# Changing an antibody against an Actinoplanes sigma factor domain protein

Our target was the RNA polymerase sigma factor 70 region 4 type 2 domain-containing protein from Actinoplanes.

Target sequence: MEDPSAEVAAALNQPTRAEQAKALAEVLNQIPSFAAYVRSLRQDVVRRMHEDDDMSWAEIGDAIGQHRTRAAQIARGVAGGSKKKNPPPE

Starting antibody Fv, each chain numbered sequentially: VH: QVQLVESGGGVVQPGGSLRLSCAASGFDLSKYFMHWVRQVPGKGLEWVAIILGGGSLTYYADSVQGRFTISRDNSKKTLFLRMNSLRAEDTAVYYCAKFNLFGLSLAYWGQGTLVTVSS VL: DIQMTQSPSTLSASVGDRVTITCRASQGIDDLLAWYQQKPGKAPKLLIYKASSLESGVPSRFSGSGSGTEFTLTITSLQPEDFATYYCQQFGLRPTFGQGTKVEIK

A model of the two together, with the target as the first chain:
Amino acid sequence: MEDPSAEVAAALNQPTRAEQAKALAEVLNQIPSFAAYVRSLRQDVVRRMHEDDDMSWAEIGDAIGQHRTRAAQIARGVAGGSKKKNPPPE
Amino acid sequence: QVQLVESGGGVVQPGGSLRLSCAASGFDLSKYFMHWVRQVPGKGLEWVAIILGGGSLTYYADSVQGRFTISRDNSKKTLFLRMNSLRAEDTAVYYCAKFNLFGLSLAYWGQGTLVTVSS
Amino acid sequence: DIQMTQSPSTLSASVGDRVTITCRASQGIDDLLAWYQQKPGKAPKLLIYKASSLESGVPSRFSGSGSGTEFTLTITSLQPEDFATYYCQQFGLRPTFGQGTKVEIK
């Protein structure tokens, strides 16, 4: 598949609702793998910004609209929900 | 309707240089990852180089890093592989291929162009 | 880089046989694996993507399975046109191939 919008349009052009639903499910089934691939690209780009372009995490954060801590997490491949590293004191 | 045609292969001596071309039609070259894949005659496939059509991101196999350069000219709808410091082990058929990003595969291939590195 | 190991390297089979080819990744690759068929003098042809999804126009006798590190390509009833070499390829950012499996006439 080349264009997600074209895939959805083709799915909705199937002759029955059952075929439409099946085709839309197939489009949805590709999203997790596509998202994982895009996350790998983002990780590599952010790593290059820091390592090759000599940008600080703060500069990277500003460039990508994220906090500097998140920019560093992206470069390492840490999921966005990893805030448990510093649990609150009790 | 996607078509890819490689050209520019030939015989070169070790240490020589060669530039391969891949003429692309049926899609907007600037929007897709393009791959070079090579195959030593009678042997298996080896990934060589990747470029995102915008040109800002490239990847190279370790065996060619620093010697080969992948590039493109979107206005001419052409992908290139510049090969410098050629070695005997670079002798292969070179394919260009279009990456299907959403399906995560190489769905379209050219027919290949032969590069022979020998004295 | 992720190493992809195919087995067997060569397989002898007859028309009508069920053929299974395996591919093992040196680390987990989820389902990011494609299978290709290649005949002499021709470019590779995509058969399967995402481990188990059949490419358009590929006969239903071809199927793929697996995830993580172990993957299989199955041909349920081998036809004369299926004698060829088969390759797997993983799709991280540096997308390496297996070494190939040649399927020959017994």
């Amino acid at each position: 598949m080349e264009d997600p919008s074209a895939e959805v349009a083709a799915a909705l052009n199937q002759p029955t609702r059952a075929e439409q639903a099946k085709a839309l499910a197939e489009v949805l089934n590709q999203i997790p793998s596509f998202a994982a691939y895009v996350r790998s690209l983002r990780q590599d780009v952010v790593r290059r910004m820091h390592e090759d372009d000599d940008m600080s995490w703060a500069e990277i954060g500003d460039a990508i609209g994220q906090h500097r801590t998140r920019a560093a997490q992206i470069a390492r491949g840490v999921a966005g929900g990893s805030k448990k590293k510093n649990p609150p004191p009790e | 309707q996607v078509q890819l045609v490689e050209s520019g292969g030939g015989v070169v001596q070790p240490g020589g240089s060669l530039r391969l071309s891949c003429a692309a039609s049926g899609f907007d070259l600037s929007k897709y990852f393009m791959h070079w894949v090579r195959q030593v005659p009678g042997k298996g496939l080896e990934w060589v180089a990747i470029i995102l059509g915008g040109g800002s991101l490239t990847y190279y196999a370790d065996s060619v890093q620093g010697r080969f350069t992948i590039s493109r000219d979107n206005s001419k709808k052409t992908l290139f592989l510049r090969m410098n410091s050629l070695r005997a082990e670079d002798t292969a058929v070179y394919y260009c291929a279009k990456f299907n990003l959403f399906g995560l595969s190489l769905a379209y291939w050219g027919q290949g162009t032969l590069v022979t590195v020998s004295s | 880089d992720i190493q992809m190991t195919q087995s067997p390297s060569t397989l002898s089979a007859s028309v009508g046989d069920r053929v299974t080819i395996t591919c093992r990744a040196s680390q987990g690759i989820d389902d990011l694996l494609a299978w290709y068929q290649q005949k002499p003098g021709k470019a590779p042809k995509l058969l399967i993507y995402k481990a188990s999804s059949l490419e358009s126009g590929v006969p239903s006798r071809f199927s793929g399975s697996g995830s993580g590190t172990e993957f299989t390509l199955t041909i349920t009833s081998l036809q004369p046109e299926d004698f060829a070499t088969y390759y797997c390829q993983q799709f991280g950012l540096r997308p390496t191939f297996g070494q190939g499996t040649k399927v020959e006439i017994k």

Every structure and change in binding you will hear about was computed, not measured.

## Valine in place of light-chain Leu93

We began with valine in place of light-chain Leu93, a CDR-L3 residue lying against the target's Tyr37, Ser40, Leu41 and Asp44. Relative to the running best, still the starting design, this mutant was predicted to bind worse. It could not be placed reliably on the target. Valine is one carbon shorter and may not have reached across that helical patch.

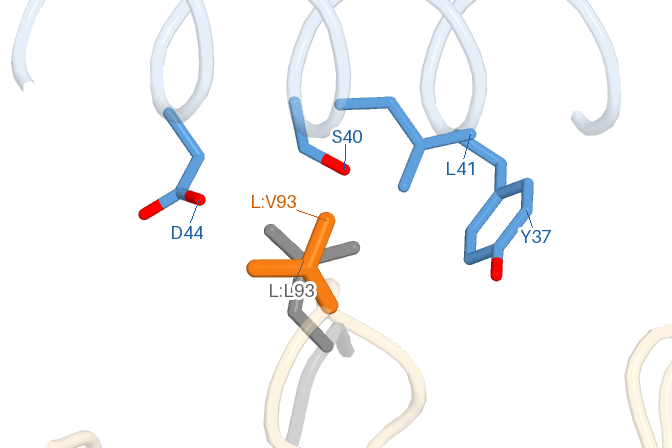
Valine (orange) in place of light-chain Leu93 (gray), with target Tyr37, Ser40, Leu41 and Asp44 (blue). These views use one predicted model apiece and draw its polar contacts as dashes; a bond that most other predictions lack is treated as absent in the text.

## Alanine in place of heavy-chain Leu57

Next came alanine in place of heavy-chain Leu57, which rested on the target's Arg48 from CDR-H2. In the predictions, this appeared to compromise binding severely, and no dependable pose emerged. Remember that arginine has a hydrocarbon stem beneath its charge, which leucine could probably cover far better than alanine.

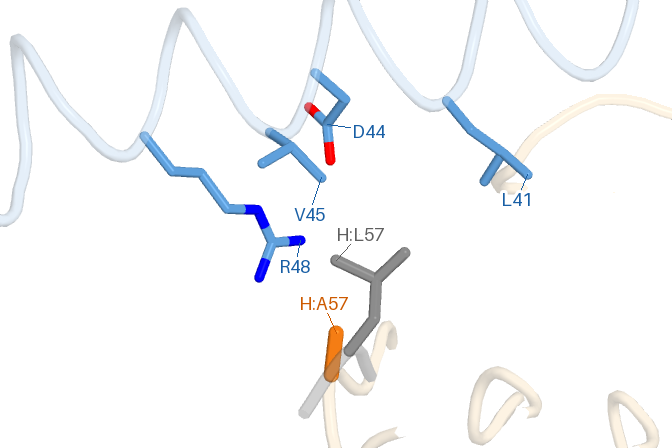
Alanine in place of heavy-chain Leu57, laid onto the earlier pose beside target Leu41, Asp44, Val45 and Arg48.

## Arginine in place of heavy-chain Gly103

Now consider arginine in place of heavy-chain Gly103, in CDR-H3, where the glycine only grazed the target's Met1 and Gln30. Predicted binding by this mutant surpassed that of the running best. The arginine formed a salt bridge with target Glu7, while heavy-chain Phe102 let go of Met1. Reaching a previously unpaired acid presumably outweighed that loss, and we carried Arg103 forward.

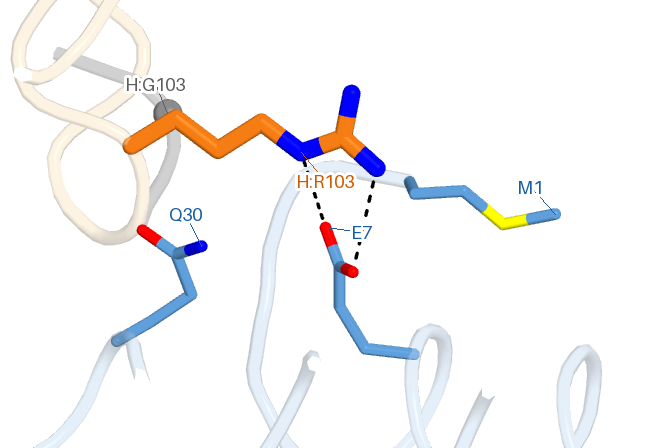
Arginine in place of heavy-chain Gly103, with target Met1, Glu7 and Gln30.

## Aspartate in place of heavy-chain Leu57

Back at the leucine resting on target Arg48, we had aspartate in place of heavy-chain Leu57. When this was introduced into the running best, modelled binding was greatly weakened. You might have expected a salt bridge, but there was no trustworthy pose. Together with alanine, this suggested that nonpolar bulk mattered more here than an opposite charge.

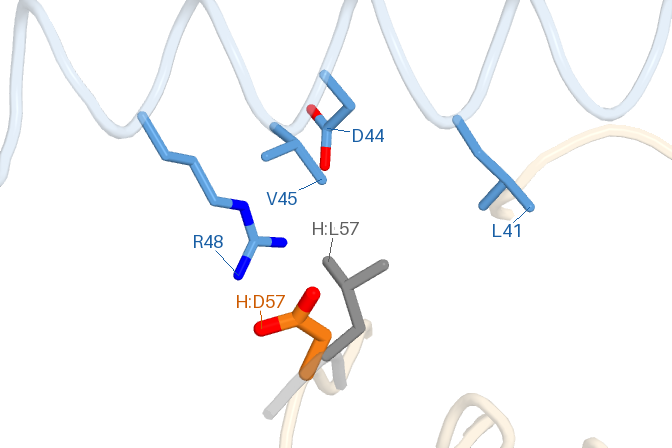
Aspartate in place of heavy-chain Leu57, laid onto the earlier pose near target Leu41, Asp44, Val45 and Arg48.

## Phenylalanine in place of light-chain Leu93

Then came phenylalanine in place of light-chain Leu93, the leucine spanning target Tyr37, Ser40, Leu41 and Asp44. The verdict was diminished predicted affinity versus the running best. The ring kept only the Asp44 contact. With a smaller and a larger hydrophobic residue both falling short, leucine's shape seemed to matter.

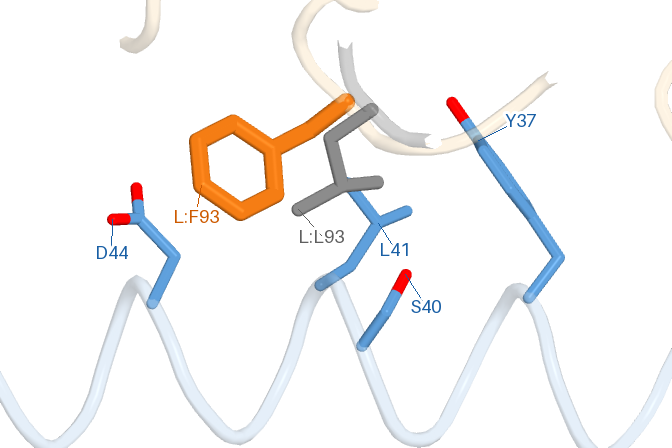
Phenylalanine in place of light-chain Leu93, with target Tyr37, Ser40, Leu41 and Asp44.

## Arginine in place of heavy-chain Phe102, isoleucine in place of light-chain Phe91

This mutant paired arginine in place of heavy-chain Phe102 with isoleucine in place of light-chain Phe91. Phe102 nestled among the target's Pro4, Glu7, Val27, Gln30, Ile31 and Phe34, whereas Phe91 just brushed Tyr37. With these changes, computed binding weakened.

Arg102 paired with Glu7 but otherwise touched only Gln30, and Ile91 leaned on Tyr37. The antibody shifted, gaining contacts with target Met1 and Ala36, while heavy-chain Tyr59 lost Asp44 and heavy-chain Lys98 lost Glu2. Vacating a largely hydrophobic pocket was a plausible cost, though neither change was tested alone.

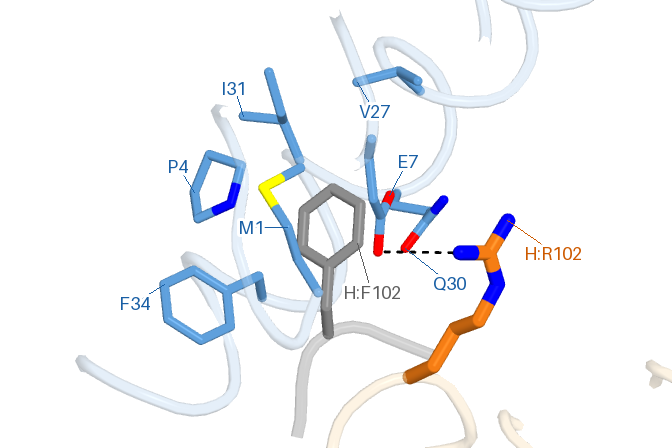
Arginine in place of heavy-chain Phe102, with target Pro4, Glu7, Val27, Gln30, Ile31 and Phe34.

## Histidine in place of heavy-chain Phe102, tyrosine in place of light-chain Asp31

Here we had histidine in place of heavy-chain Phe102, in that same pocket, and tyrosine in place of light-chain Asp31, which hydrogen-bonded to target Ser33. Relative to the running best, the pair was predicted to bind far worse, and its position was uncertain. Histidine may have been too polar for the pocket, or tyrosine too bulky beside Ser33.

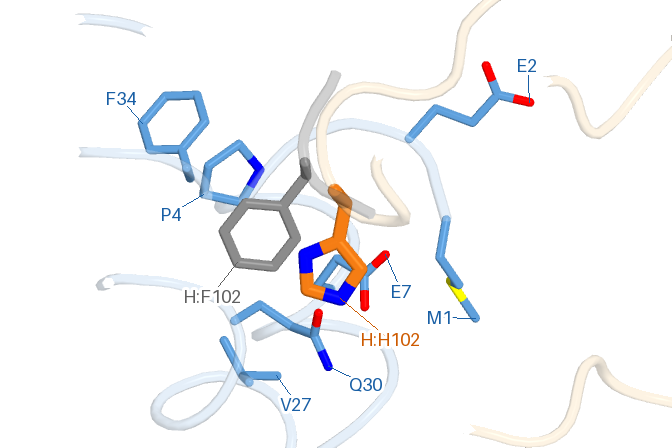
Histidine in place of heavy-chain Phe102, laid onto the earlier pose among target Pro4, Glu7, Val27, Gln30 and Phe34.

## Leucine in place of light-chain Gly92

We moved on to leucine in place of light-chain Gly92, which had only a glancing contact with target Tyr37. By the calculations, this appeared to compromise binding badly, leaving no convincing pose. Perhaps there was no room for a side chain, or the loop needed glycine's backbone freedom to position neighbouring Leu93.

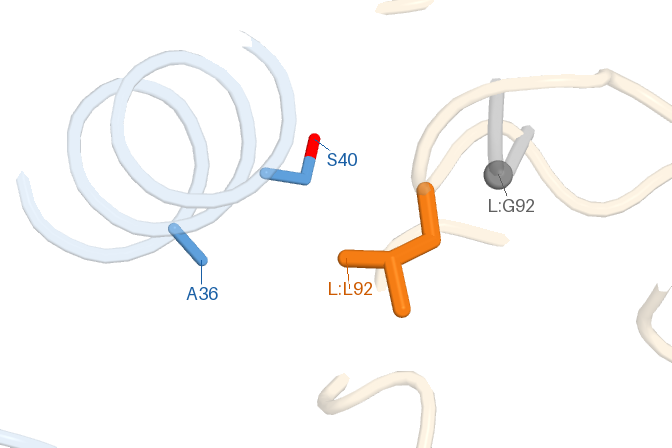
Leucine in place of light-chain Gly92, with target Ala36 and Ser40.

## Glutamate in place of heavy-chain Phe99, lysine in place of light-chain Leu32

Take next glutamate in place of heavy-chain Phe99, which lay against target Tyr37, and lysine in place of light-chain Leu32, which lay against Ser33. This mutant's predicted binding trailed that of the running best. Glu99 scarcely reached Tyr37, and Lys32 only skimmed Ser33 and Ser40. Together they had apparently traded close packing for charges with no partner on the target.

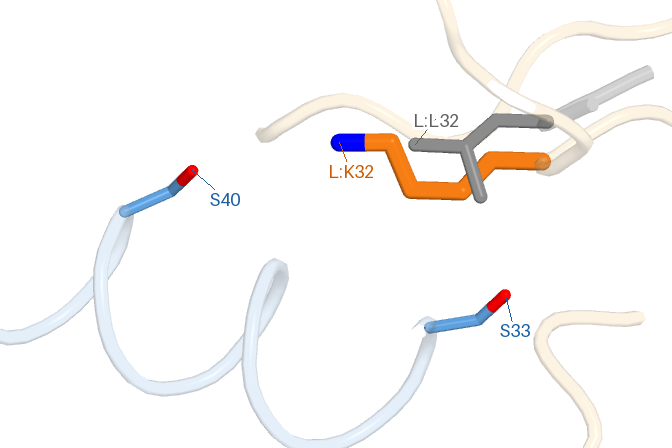
Lysine in place of light-chain Leu32, with target Ser33 and Ser40.

## Aspartate in place of heavy-chain Phe33, asparagine in place of light-chain Asp31

The next pair was aspartate in place of heavy-chain Phe33, which covered target Leu41, and asparagine in place of light-chain Asp31, the partner of Ser33. When both entered the running best, modelled binding was weakened.

Asn31 preserved the hydrogen bond, but Asp33 merely grazed Tyr37. Heavy-chain Leu52 picked up Leu41, and light-chain Lys50 moved its hydrogen bond from target Asn29 to Gln30. Losing the ring seemed the likelier cause, although the changes were not separated.

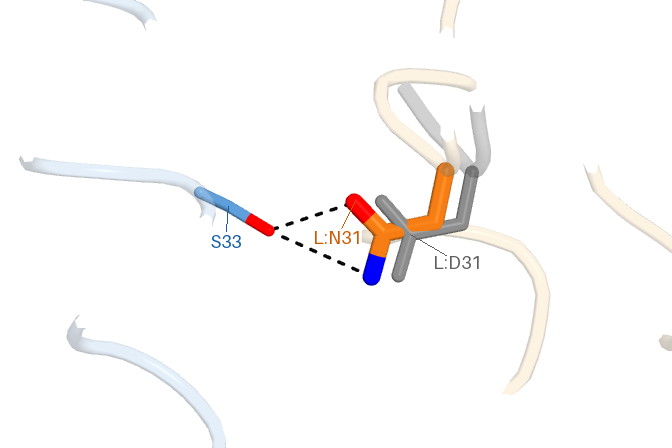
Asparagine in place of light-chain Asp31, with target Ser33.

## Histidine in place of light-chain Lys50, asparagine in place of light-chain Leu93

Now picture histidine in place of light-chain Lys50, with asparagine in place of light-chain Leu93. The lysine, in CDR-L2, hydrogen-bonded to the target's Asn29 backbone and touched Gln30 and Ser33; the leucine held its patch around Tyr37 and Leu41. Predicted affinity was sharply diminished versus the running best, with no reliable pose. A polar residue at 93 plausibly disrupted that packing, but histidine's share remained unknown.

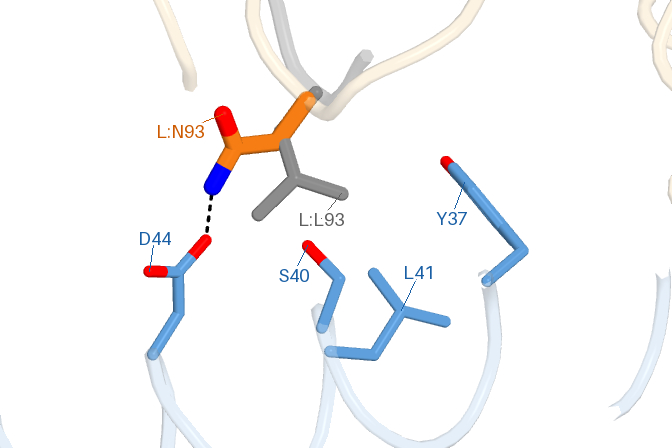
Asparagine in place of light-chain Leu93, with target Tyr37, Ser40, Leu41 and Asp44.

## Tyrosine in place of light-chain Arg94

One position along, we had tyrosine in place of light-chain Arg94, which made no lasting contact with the target. With this change, predicted binding held about steady. Tyrosine found no partner either, which probably explained the indifference, and the running best kept its arginine.

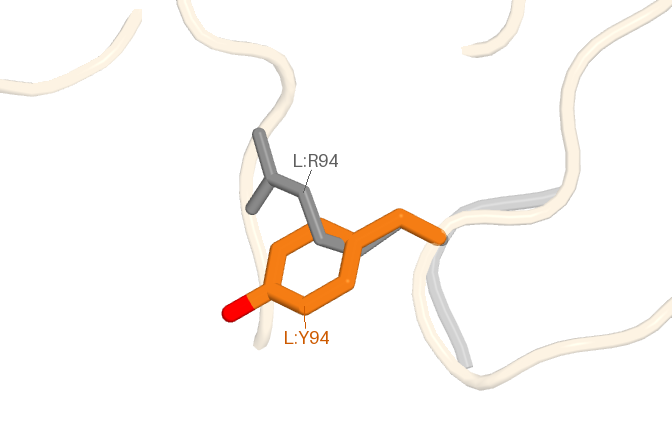
Tyrosine in place of light-chain Arg94, with no target residue close enough to draw.

## Phenylalanine in place of light-chain Asp31 and Leu93

Then we had phenylalanine in place of both light-chain Asp31, bonded to target Ser33, and light-chain Leu93, on the Tyr37 to Asp44 patch. Relative to the running best, this mutant was predicted to bind much worse, and it settled into no clear pose. Phe93 alone had cost less, so the ring at 31 likely added to the damage, perhaps by crowding.

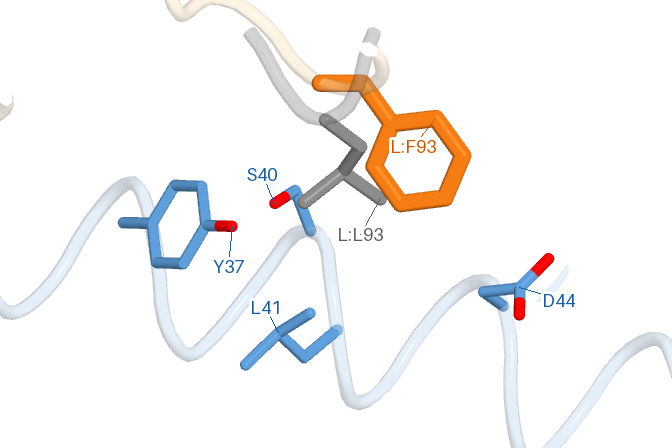
Phenylalanine in place of light-chain Leu93, near target Tyr37, Ser40, Leu41 and Asp44.

## Serine in place of heavy-chain Asn100, threonine in place of light-chain Ser53

Next were serine in place of heavy-chain Asn100 and threonine in place of light-chain Ser53. Asn100 hydrogen-bonded to the target's Met1 backbone and touched Glu2, while Ser53 hardly met Gln30. In the modelling, the pair appeared to compromise binding heavily, giving no credible pose. Serine may have been too short to hold the target's N-terminal loop, though threonine could also have contributed.

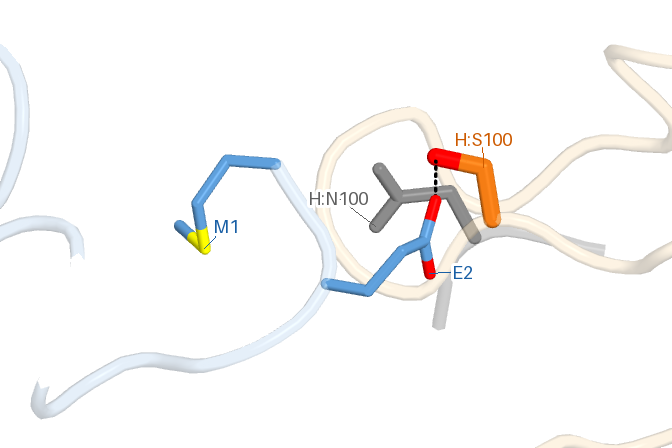
Serine in place of heavy-chain Asn100, with target Met1 and Glu2.

## Leucine in place of heavy-chain Tyr32, serine in place of light-chain Lys50

Consider leucine in place of heavy-chain Tyr32, which rested on target Glu2, and serine in place of light-chain Lys50, which met Asn29, Gln30 and Ser33. This mutant's computed binding surpassed that of the running best.

Leu32 made no stable contact, but Ser50 hydrogen-bonded to Gln30, and so did the backbone of heavy-chain Phe102. A smaller residue at 50 may have let Gln30 settle between the two chains. Neither change could be credited alone, and both went forward.

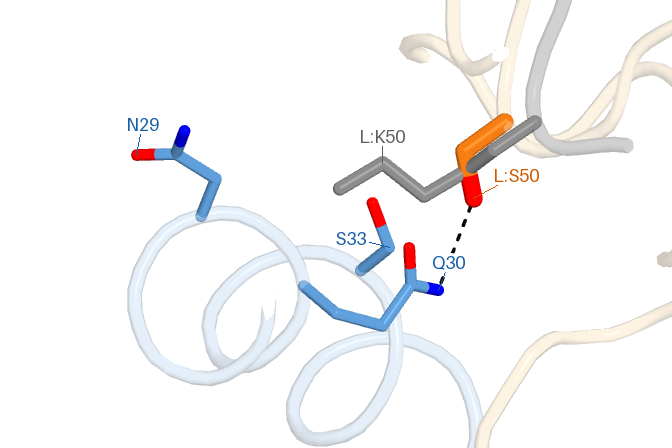
Serine in place of light-chain Lys50, with target Asn29, Gln30 and Ser33.

## Isoleucine in place of heavy-chain Leu101, glutamate in place of light-chain Asp31

Then came isoleucine in place of heavy-chain Leu101, which sat against target Phe34 and Tyr37, and glutamate in place of light-chain Asp31, Ser33's hydrogen-bond partner. When these joined the running best, predicted binding was improved. Ile101 kept both aromatic neighbours, and Glu31 no longer held the target. Those contacts did not explain the gain, though they showed the Ser33 bond was dispensable here. We kept both changes.

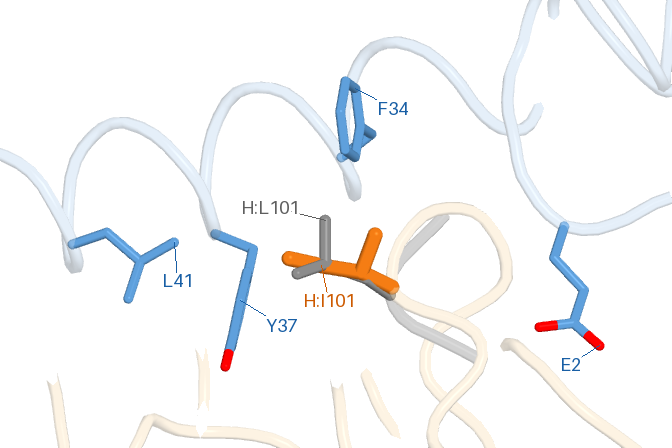
Isoleucine in place of heavy-chain Leu101, with target Glu2, Phe34, Tyr37 and Leu41.

## Tyrosine in place of heavy-chain Leu32, leucine in place of heavy-chain Ile101

Two reversions followed: tyrosine in place of heavy-chain Leu32, which stood clear of the target, and leucine in place of heavy-chain Ile101, against Phe34 and Tyr37. Predicted affinity was diminished versus the running best.

Tyr32 regained Glu2, and Leu101 added Met1 to its aromatic neighbours. However, heavy-chain Lys31 lost its salt bridge with target Asp3, and heavy-chain Thr58 its backbone hydrogen bond with Arg48. Leu32, Ile101 or both may therefore have helped indirectly, by supporting those other contacts.

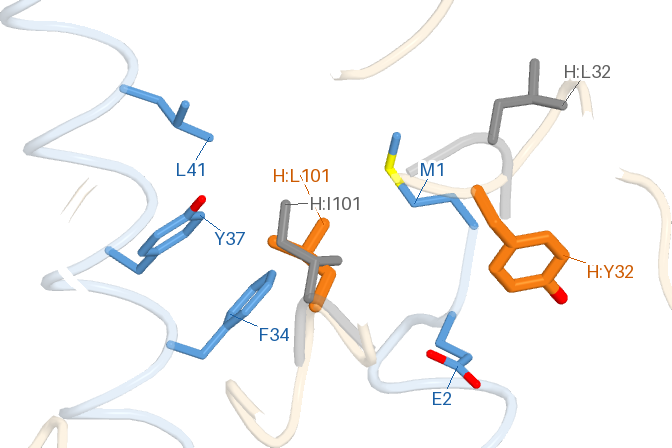
Leucine in place of heavy-chain Ile101 and tyrosine in place of heavy-chain Leu32, with target Met1, Glu2, Phe34, Tyr37 and Leu41.

## The design we ended with

The overall best carried heavy-chain Leu32, Ile101 and Arg103, with light-chain Glu31 and Ser50. It was predicted to bind far better than the start, with moderate confidence in its interface.

Final sequence: VH: QVQLVESGGGVVQPGGSLRLSCAASGFDLSKLFMHWVRQVPGKGLEWVAIILGGGSLTYYADSVQGRFTISRDNSKKTLFLRMNSLRAEDTAVYYCAKFNIFRLSLAYWGQGTLVTVSS VL: DIQMTQSPSTLSASVGDRVTITCRASQGIDELLAWYQQKPGKAPKLLIYSASSLESGVPSRFSGSGSGTEFTLTITSLQPEDFATYYCQQFGLRPTFGQGTKVEIK

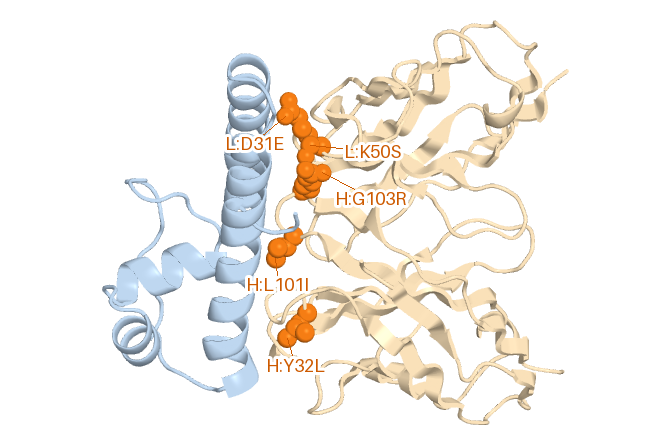
The final complex, target pale blue and antibody pale orange, with changed side chains as orange spheres.

## What this target wanted

So what should you take home? The predictions favored hydrophobic side chains along the target's helices. Heavy-chain Phe102 filled the pocket around Val27, Ile31 and Phe34, while heavy-chain Phe99, Ile101 and Leu104 gathered around Tyr37. Leucine was preferred at light-chain 93, across Tyr37 to Asp44, and at heavy-chain 57, against Val45 and Arg48.

They also favored positive charges facing the target's acidic N-terminal stretch: heavy-chain Arg103 for Glu7, Lys98 for Glu2 and Lys31 for Asp3. Hydrogen bonds completed the interface, from light-chain Ser50 to Gln30, heavy-chain Tyr59 to Asp44, and the heavy-chain Thr58 backbone to Arg48.

They argued against shrinking heavy-chain Leu57, resizing light-chain Leu93 or adding bulk at light-chain Gly92. Less certainly, since these changes came in pairs, they discouraged rings at light-chain 31, shortening heavy-chain Asn100, and making heavy-chain Phe33, Phe99 or Phe102 polar. Added charge was favored where it reached a partner without giving up a hydrophobic side chain.